Student: The target is ribosomal RNA small subunit methyltransferase J, from bacteria.

Target sequence: MSHLLVVTAERLELRALTDPTGGGPVFAEFSGGAAENWERGQPLAKAVGVKGGVTPSILDATAGLGGDAWILARLGCAVTLIERSPIIAALLEDALQRAQRDDEAAPLATRMRLLAGDARELMAQWSDEPPDVITLDPMFPEKKKGALPNKEMRRLKQLVGDDADAAETLAGALQLAGKRVVVKRPLKAPPLDGPKPGHAISGRSTRFDVYHVANSKQVNS

Starting minibinder: MEFEKIREYNFEFEGKSLTIEVLEAKDDPDFVIALKGTITNENGEEVAPTLFALVKNAKDLEKLIERGAERLKAIMEEMVALAKAEAE

Backbone model:
């Protein structure tokens, strides 16, 4: 399925070229104020360790359209988002700029920042304070819908690469994170190859595998 | 649909030339502007797929064109940066 980038008065969108019904646009959106409903984000919040006023710093190494990152930001976390796809990163940046102009969302959006690039490389080159928690959502064999039109965009995907090396990404995250790495999985999927998770938290259709990092990475500031 | 170039932006980034052409469509009331981005090396050869964005017709069209060009430029720059990082 081919998509086209569209600039509108409201936002930046991807639209399917071959859907005769118009299919609806794909875009990122960061709206609403602080979250008060723990049940809506409870498995994710529990997995990253949000509780009783504790709001860890988060690196979302596979941001996508930013849904999970926005949940965590609304709960009070500082979130750095990484997105490898330049097209998806552009949708995210557009949404962040819109949120910064919205009175209700703006204070929460200031908790978020976007880094465009490959998560493995960015984590390996990380020079800032280590994040408390790193989250990963390695897309096992589900197709991504963000394809852009024509074979020229397929060549771009080959240049950027796929998200195929989830085990390498996990290893890099475990070396960087200060407290935890959290891996989002389909409920029935096995854990990623490599170290075993310390525990898991199941939601309705997904599971969060939680990996604890040794205490020697304590931040001293 | 026929497009005619009405404007061109040129940038350089990491040794590549980035060109964004603003194309006007005479016959489409909803999408009167297309932005066409190309990335070329020092020999004038295209080194990445041609990118397209459509700008939906609106009251402040010129501002939307500028915003669309900024977004397309950022995408092109990210593609160049990612390709360079992989080569190194």
């Amino acid at each position: 399925m081919s998509h086209l980038l569209v600039v509108t008065a409201e936002r930046l969108e991807l639209r399917a070229l071959t859907d005769p019904t118009g299919g609806g646009p794909v875009f990122a959106e960061f709206s609403g104020g602080a979250a008060e409903n723990w049940e809506r984000g409870q498995p994710l919040a529990k997995a990253v360790g949000v509780k009783g006023g504790v709001t860890p710093s988060i690196l979302d190494a596979t941001a996508g359209l930013g849904g999970d990152a926005w949940i965590l930001a609304r709960l009070g976390c500082a979130v750095t988002l990484i997105e490898r796809s330049p097209i998806i990163a552009a949708l995210l940046e557009d949404a962040l700029q819109r949120a910064q102009r919205d009175d209700e969302a703006a204070p929460l959006a200031t908790r978020m920042r976007l880094l465009a690039g490959d998560a493995r490389e960015l984590m390996a080159q990380w020079s800032d304070e280590p994040p408390d928690v790193i989250t990963l959502d390695p897309m096992f064999p589900e197709k991504k819908k963000g394809a852009l039109p024509n074979k020229e965009m397929r060549r771009l995907k080959q240049l950027v690469g796929d998200d195929a090396d989830a085990a390498e990404t996990l290893a890099g995250a475990l070396q960087l994170a200060g407290k935890r790495v959290v891996v989002k999985r389909p409920l029935k999927a096995p854990p990623l190859d490599g170290p075993k998770p310390g525990h898991a938290i199941s939601g309705r259709s997904t599971r969060f595998d939680v990996y604890h990092v040794a205490n020697s990475k304590q931040v001293n500031s | 649909m026929e497009f005619e170039k009405i404007r061109e932006y040129n940038f350089e980034f990491e040794g590549k030339s980035l060109t964004i052409e603003v194309l006007e469509a005479k016959d489409d009331p909803d999408f009167v502007i297309a932005l066409k981005g190309t990335i070329t090396n020092e020999n004038g050869e295209e080194v990445a797929p041609t990118l397209f964005a459509l700008v939906k017709n609106a009251k402040d069209l010129e501002k939307l064109i500028e915003r669309g060009a900024e977004r397309l430029k950022a995408i092109m720059e990210e593609m160049v940066a990612l390709a360079k990082a992989e080569a190194e």

All structures and binding outcomes here are computed predictions, not laboratory measurements.

With the start as our reference, does changing the binder's Leu51 to Phe, Lys56 to Thr and Met79 to Ile weaken the interaction?

Tutor: Yes, it is predicted to weaken greatly. In the reference, Lys56 makes a backbone hydrogen bond with target Val7, Met79 rests on target Pro86, and Leu51 has no lasting contact. The mutant cannot be placed reliably on the target, and no single mutation can be blamed.

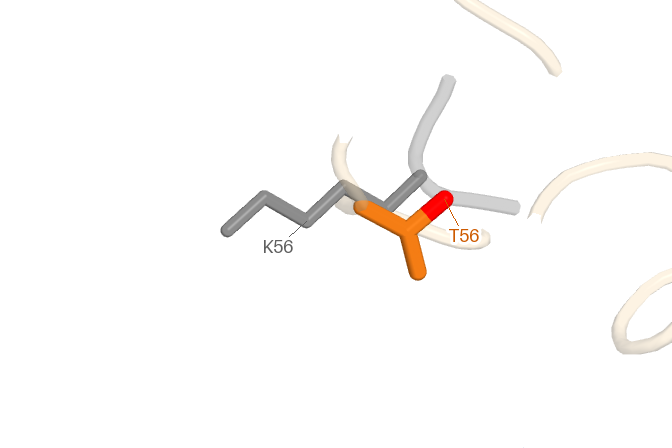
Lys56 to Thr, with the old binder laid onto the new pose, the old side chain gray and the new orange; target residues, blue elsewhere, are too distant to draw. Each close-up shows one of several predicted models, with close polar atoms joined by dashes; a bond that most other predictions lack is treated as absent in the text.

Student: Would one expect the Met79 to Leu mutant to bind less well than the reference?

Tutor: Yes, weaker binding is expected. Both side chains touch target Pro86, so the contacts don't explain the loss. Perhaps flexible methionine fits the ring better than branched leucine.

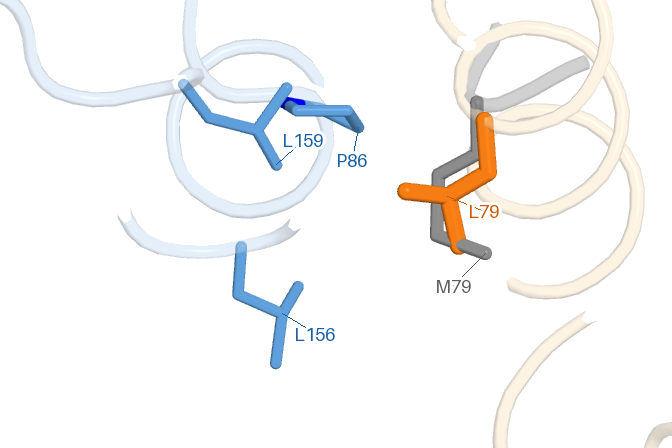
Met79 to Leu, with target Pro86, Leu156 and Leu159.

Student: How would binding shift with Leu64 to Ser?

Tutor: It is predicted to fall sharply. Leu64, on the binder's helix, lies against Thr8 and Ala9 in a target loop. With serine, no dependable binding mode emerges, possibly because it is too small and polar to cover that patch.

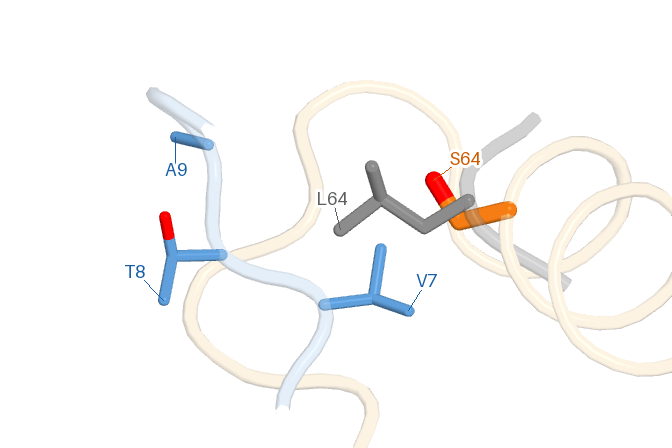
Leu64 to Ser, with target Val7, Thr8 and Ala9.

Student: Is Arg71 to His a gain, a loss or neutral?

Tutor: A large predicted gain, and this mutant becomes the reference. Arginine reaches from the helix to touch the target's Leu12, form a salt bridge with its Asp94 and hydrogen-bond to its Gln97. Histidine gives up both polar links and simply sits against Leu12 and Asp94. A compact ring may suit this spot better than a long, charged chain.

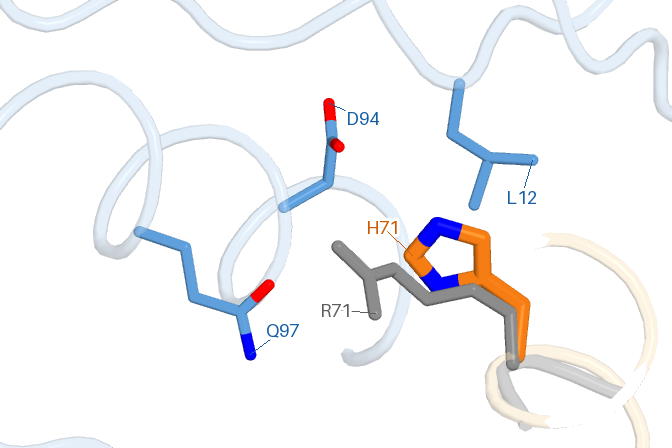
Arg71 to His, with target Leu12, Asp94 and Gln97.

Student: Does Ala53 to Ile weaken the interaction?

Tutor: Yes, the modelled interaction is much weaker. Ala53 touches target Leu5, right where the binder's fourth strand pairs with a target strand. The mutant has no trustworthy placement, suggesting that isoleucine's bulk disrupts the pairing.

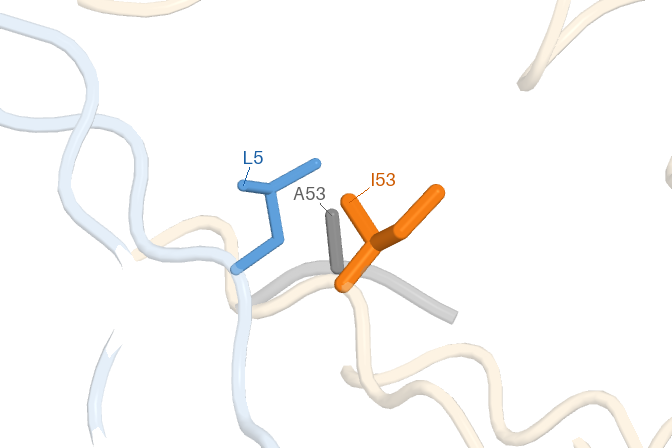
Ala53 to Ile, with target Leu5.

Student: After Leu64 to Thr, does binding go down?

Tutor: No, predicted binding stays level, and the reference keeps leucine. Leucine covers the target's Val7, Thr8 and Ala9; threonine retains the first two. Meanwhile, binder Leu51 meets target Leu5, and binder Arg67 bonds to the target's Ala9 backbone and Asp94. These additions and threonine's methyl group may explain why it fares better than serine, though the serine mutant also has Arg71.

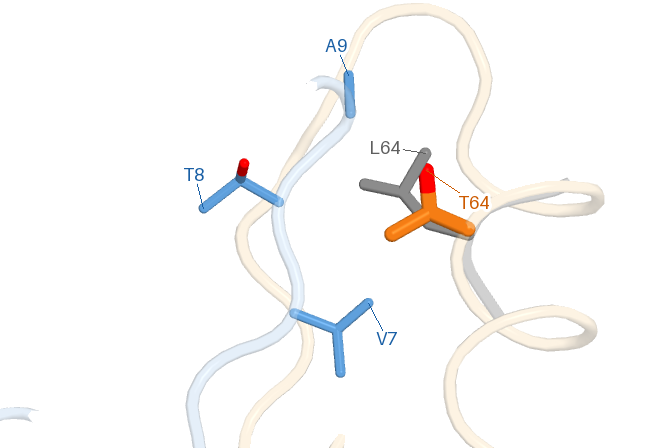
Leu64 to Thr, with target Val7, Thr8 and Ala9.

Student: Is weaker binding predicted with Ala53 to Phe, Glu78 to Val and Leu82 to Glu together?

Tutor: Yes, far weaker binding is predicted. Phe53 still meets target Leu5, and Val78 keeps glutamate's contacts with target Pro86 and Ala116. Further along the helix, Leu82 sits against target Pro86 and Gly117, whereas Glu82 only grazes that area. Lost hydrophobic contact or crowding at 53 could be responsible, but their effects can't be separated.

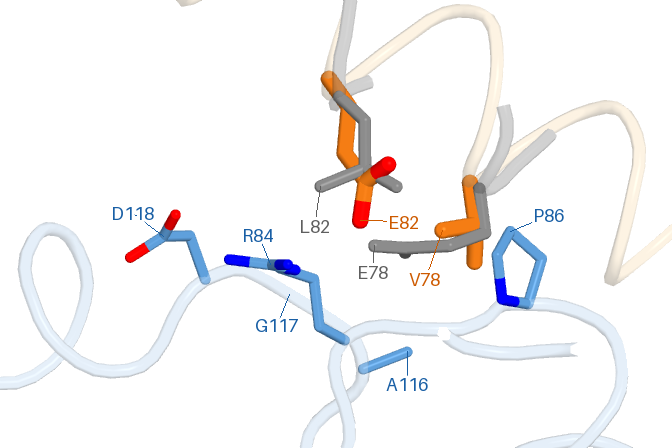
Glu78 to Val and Leu82 to Glu, with target Arg84, Pro86, Ala116, Gly117 and Asp118.

Student: How would binding shift with Ala53 to Glu, Met79 to Ala and Leu82 to Glu?

Tutor: It is computed to weaken greatly. The original residues make nonpolar contacts, Ala53 with target Leu5 and the other two with target Pro86. The mutant finds no convincing position, plausibly because charged or shortened side chains serve those surfaces poorly.

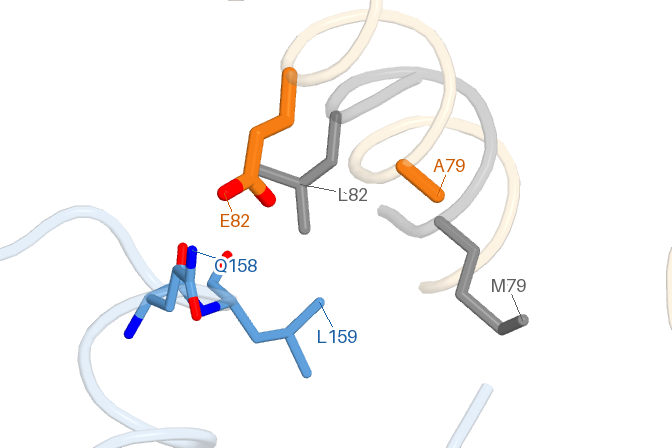
Leu82 to Glu and Met79 to Ala, with the old binder laid onto the new pose, and target Gln158 and Leu159.

Student: How would you label Leu64 to Met: gain, loss or neutral?

Tutor: Neutral in the predictions, so the reference stands. Methionine covers target Val7, Thr8 and Ala9 just as leucine does, consistent with their similar size and hydrophobicity.

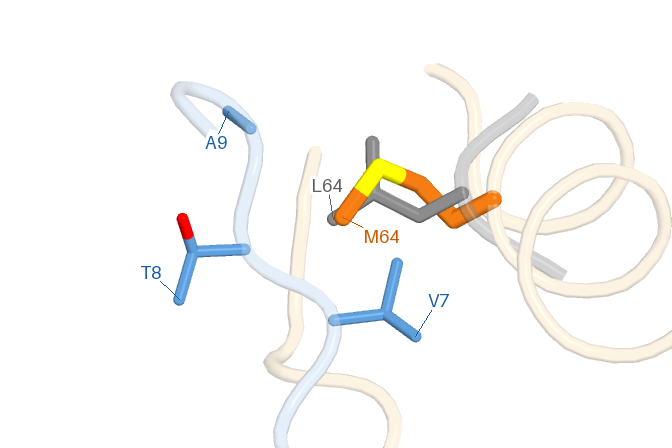
Leu64 to Met, with target Val7, Thr8 and Ala9.

Student: Does binding drop after His71 to Asn?

Tutor: Yes, predicted binding drops steeply. Histidine leans on target Leu12 and Asp94, while asparagine leaves the binder's placement uncertain. It may be too short to span both residues.

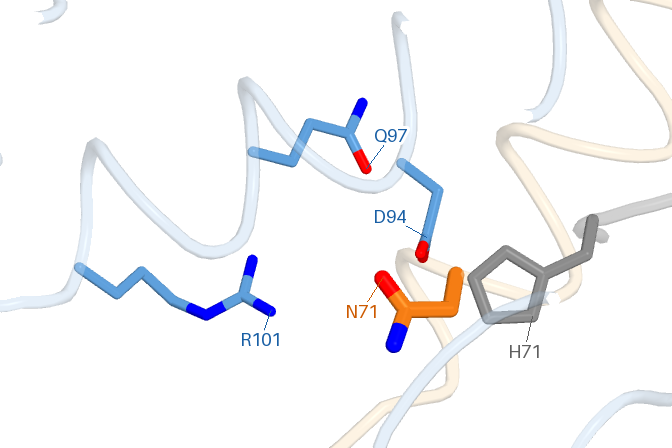
His71 to Asn, with the old binder laid onto the new pose, and target Asp94, Gln97 and Arg101.

Student: Does Lys56 to Glu weaken the interaction?

Tutor: No, it is predicted to tighten, so Glu56 joins His71 in the reference. This loop position keeps its backbone bond to target Val7 and its contact with target Thr8, and adds a hydrogen bond to the target's Ala9 backbone. The mutation also removes a positive charge near target Arg15, which probably relieves repulsion.

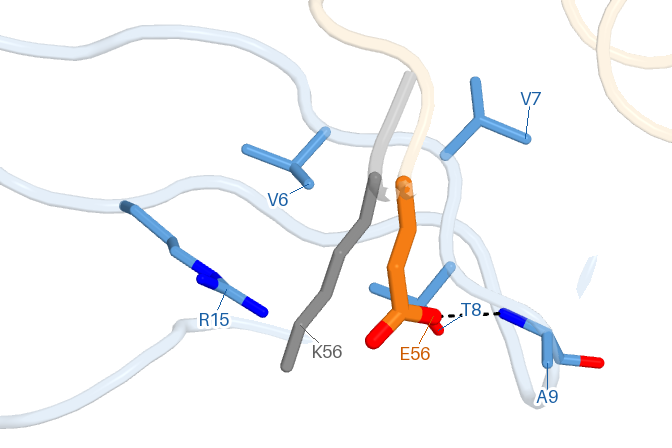
Lys56 to Glu, with target Val6, Val7, Thr8, Ala9 and Arg15.

Student: Would one expect Asp30 to Glu to bind less well than this reference?

Tutor: No, comparable binding is expected. Asp30, in a binder loop, has no persistent target contact, and the longer glutamate only brushes target Arg15, perhaps too lightly for the opposite charges to matter. Binder Arg67 also gains a hydrogen bond to the target's Thr8 backbone. The mutation isn't kept.

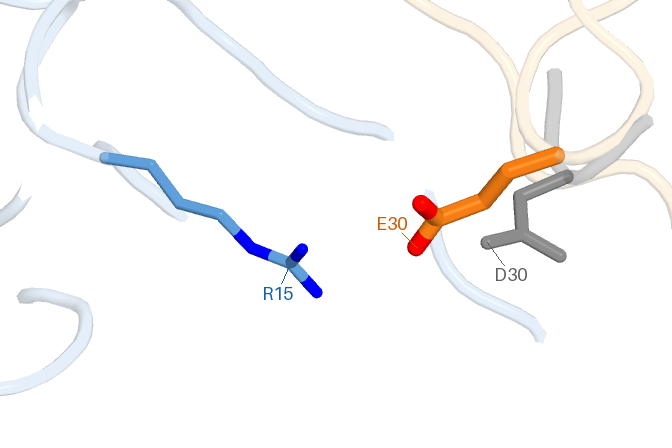
Asp30 to Glu, with target Arg15.

Student: How would binding shift if the binder took on Glu56 to Phe, Leu64 to Arg and Ala85 to Tyr?

Tutor: It is predicted to become much weaker. In the reference, Glu56 and Leu64 both engage target Thr8 and Ala9, while Ala85, late in the helix, skims target Glu121. The mutant's position is too uncertain to assign contacts. Losing glutamate's hydrogen bond, putting a charge at 64 or adding bulk at 85 could each contribute.

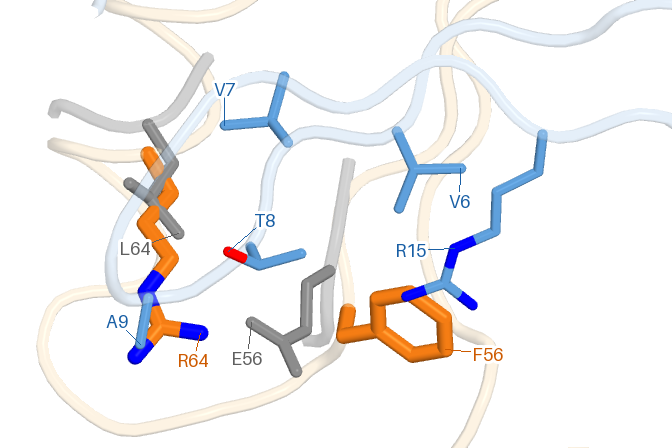
Leu64 to Arg and Glu56 to Phe, with target Val6, Val7, Thr8, Ala9 and Arg15.

Student: Is His71 to Gln a gain, a loss or neutral?

Tutor: Neutral, as modelled, and histidine stays. Glutamine preserves the contact with target Leu12 and hydrogen-bonds to target Asp94, which histidine rests against. It is one carbon longer than asparagine, so reach seems to matter more than having a ring.

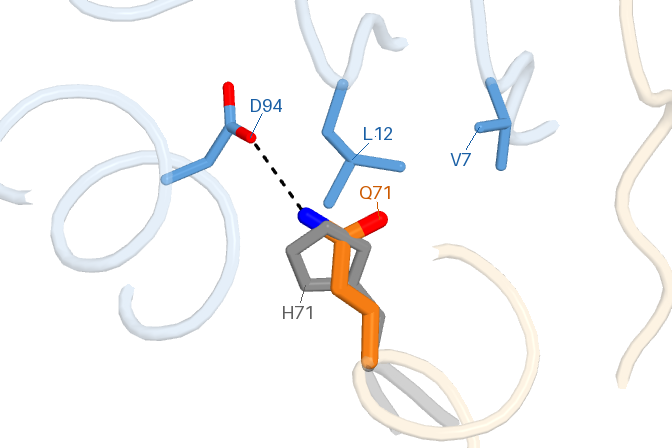
His71 to Gln, with target Val7, Leu12 and Asp94.

Student: After Val32 to Pro, Glu78 to Arg and Glu88 to Gln, does binding go down?

Tutor: No, predicted binding goes up, and all three enter the reference. Arg78 keeps glutamate's contacts with target Pro86 and Ala116 and also reaches target Ala89. Binder Leu82 shifts from the target's Pro86 to its Arg84, and binder Ile75 loses touch with target Ile87. Loop positions 32 and 88 make no lasting contact before or after. Arginine's reach is a plausible cause, but no mutant isolates it.

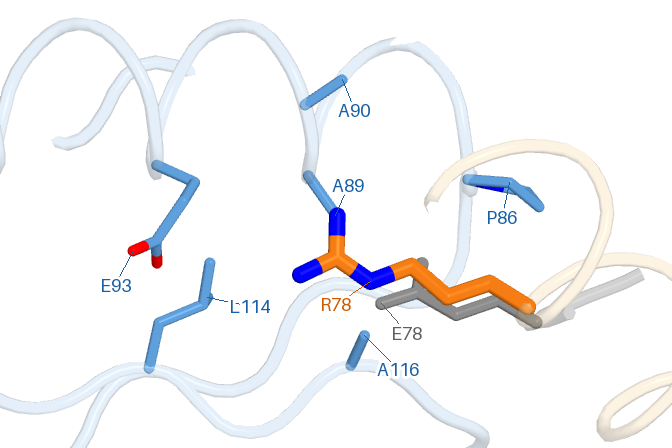
Glu78 to Arg, with target Pro86, Ala89, Ala90, Glu93, Leu114 and Ala116.

Student: Which design ranks best overall?

Tutor: That one, carrying Pro32, Glu56, His71, Arg78 and Gln88. It has a confidently modelled interface and is predicted to bind far better than the start.

Final sequence: MEFEKIREYNFEFEGKSLTIEVLEAKDDPDFPIALKGTITNENGEEVAPTLFALVENAKDLEKLIERGAEHLKAIMERMVALAKAEAQ

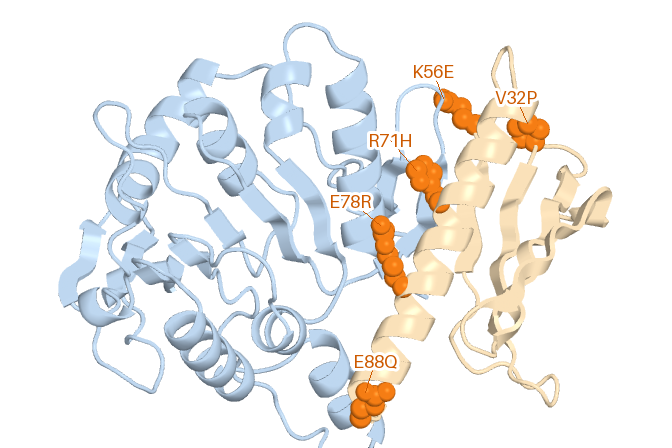
The final complex, with the target pale blue, the binder pale orange and side chains that differ from the start as orange spheres.

Student: What does this target want from a binder?

Tutor: The predictions favor a paired strand backed by a closely fitting helix. The binder's Leu54 and Glu56 make backbone bonds along the target's Leu5 to Val7 stretch. Small alanine is favored at binder position 53, and glutamate over lysine at 56, near target Arg15.

On the binder's helix, position 64 accepts leucine, methionine or threonine against target Val7 and Thr8. Position 71 favors the intermediate reach of histidine or glutamine, between target Leu12 and Asp94. Hydrophobic Ile75 and Met79, with the long Arg78, surround target Pro86, while Leu82 touches target Arg84 and the binder's Glu86 forms a salt bridge with it.

The predictions argue against bulk at 53, serine at 64, arginine or asparagine at 71, and leucine at 79. Charges at 64 and 82 also look unfavorable, though that evidence comes only from combined mutations.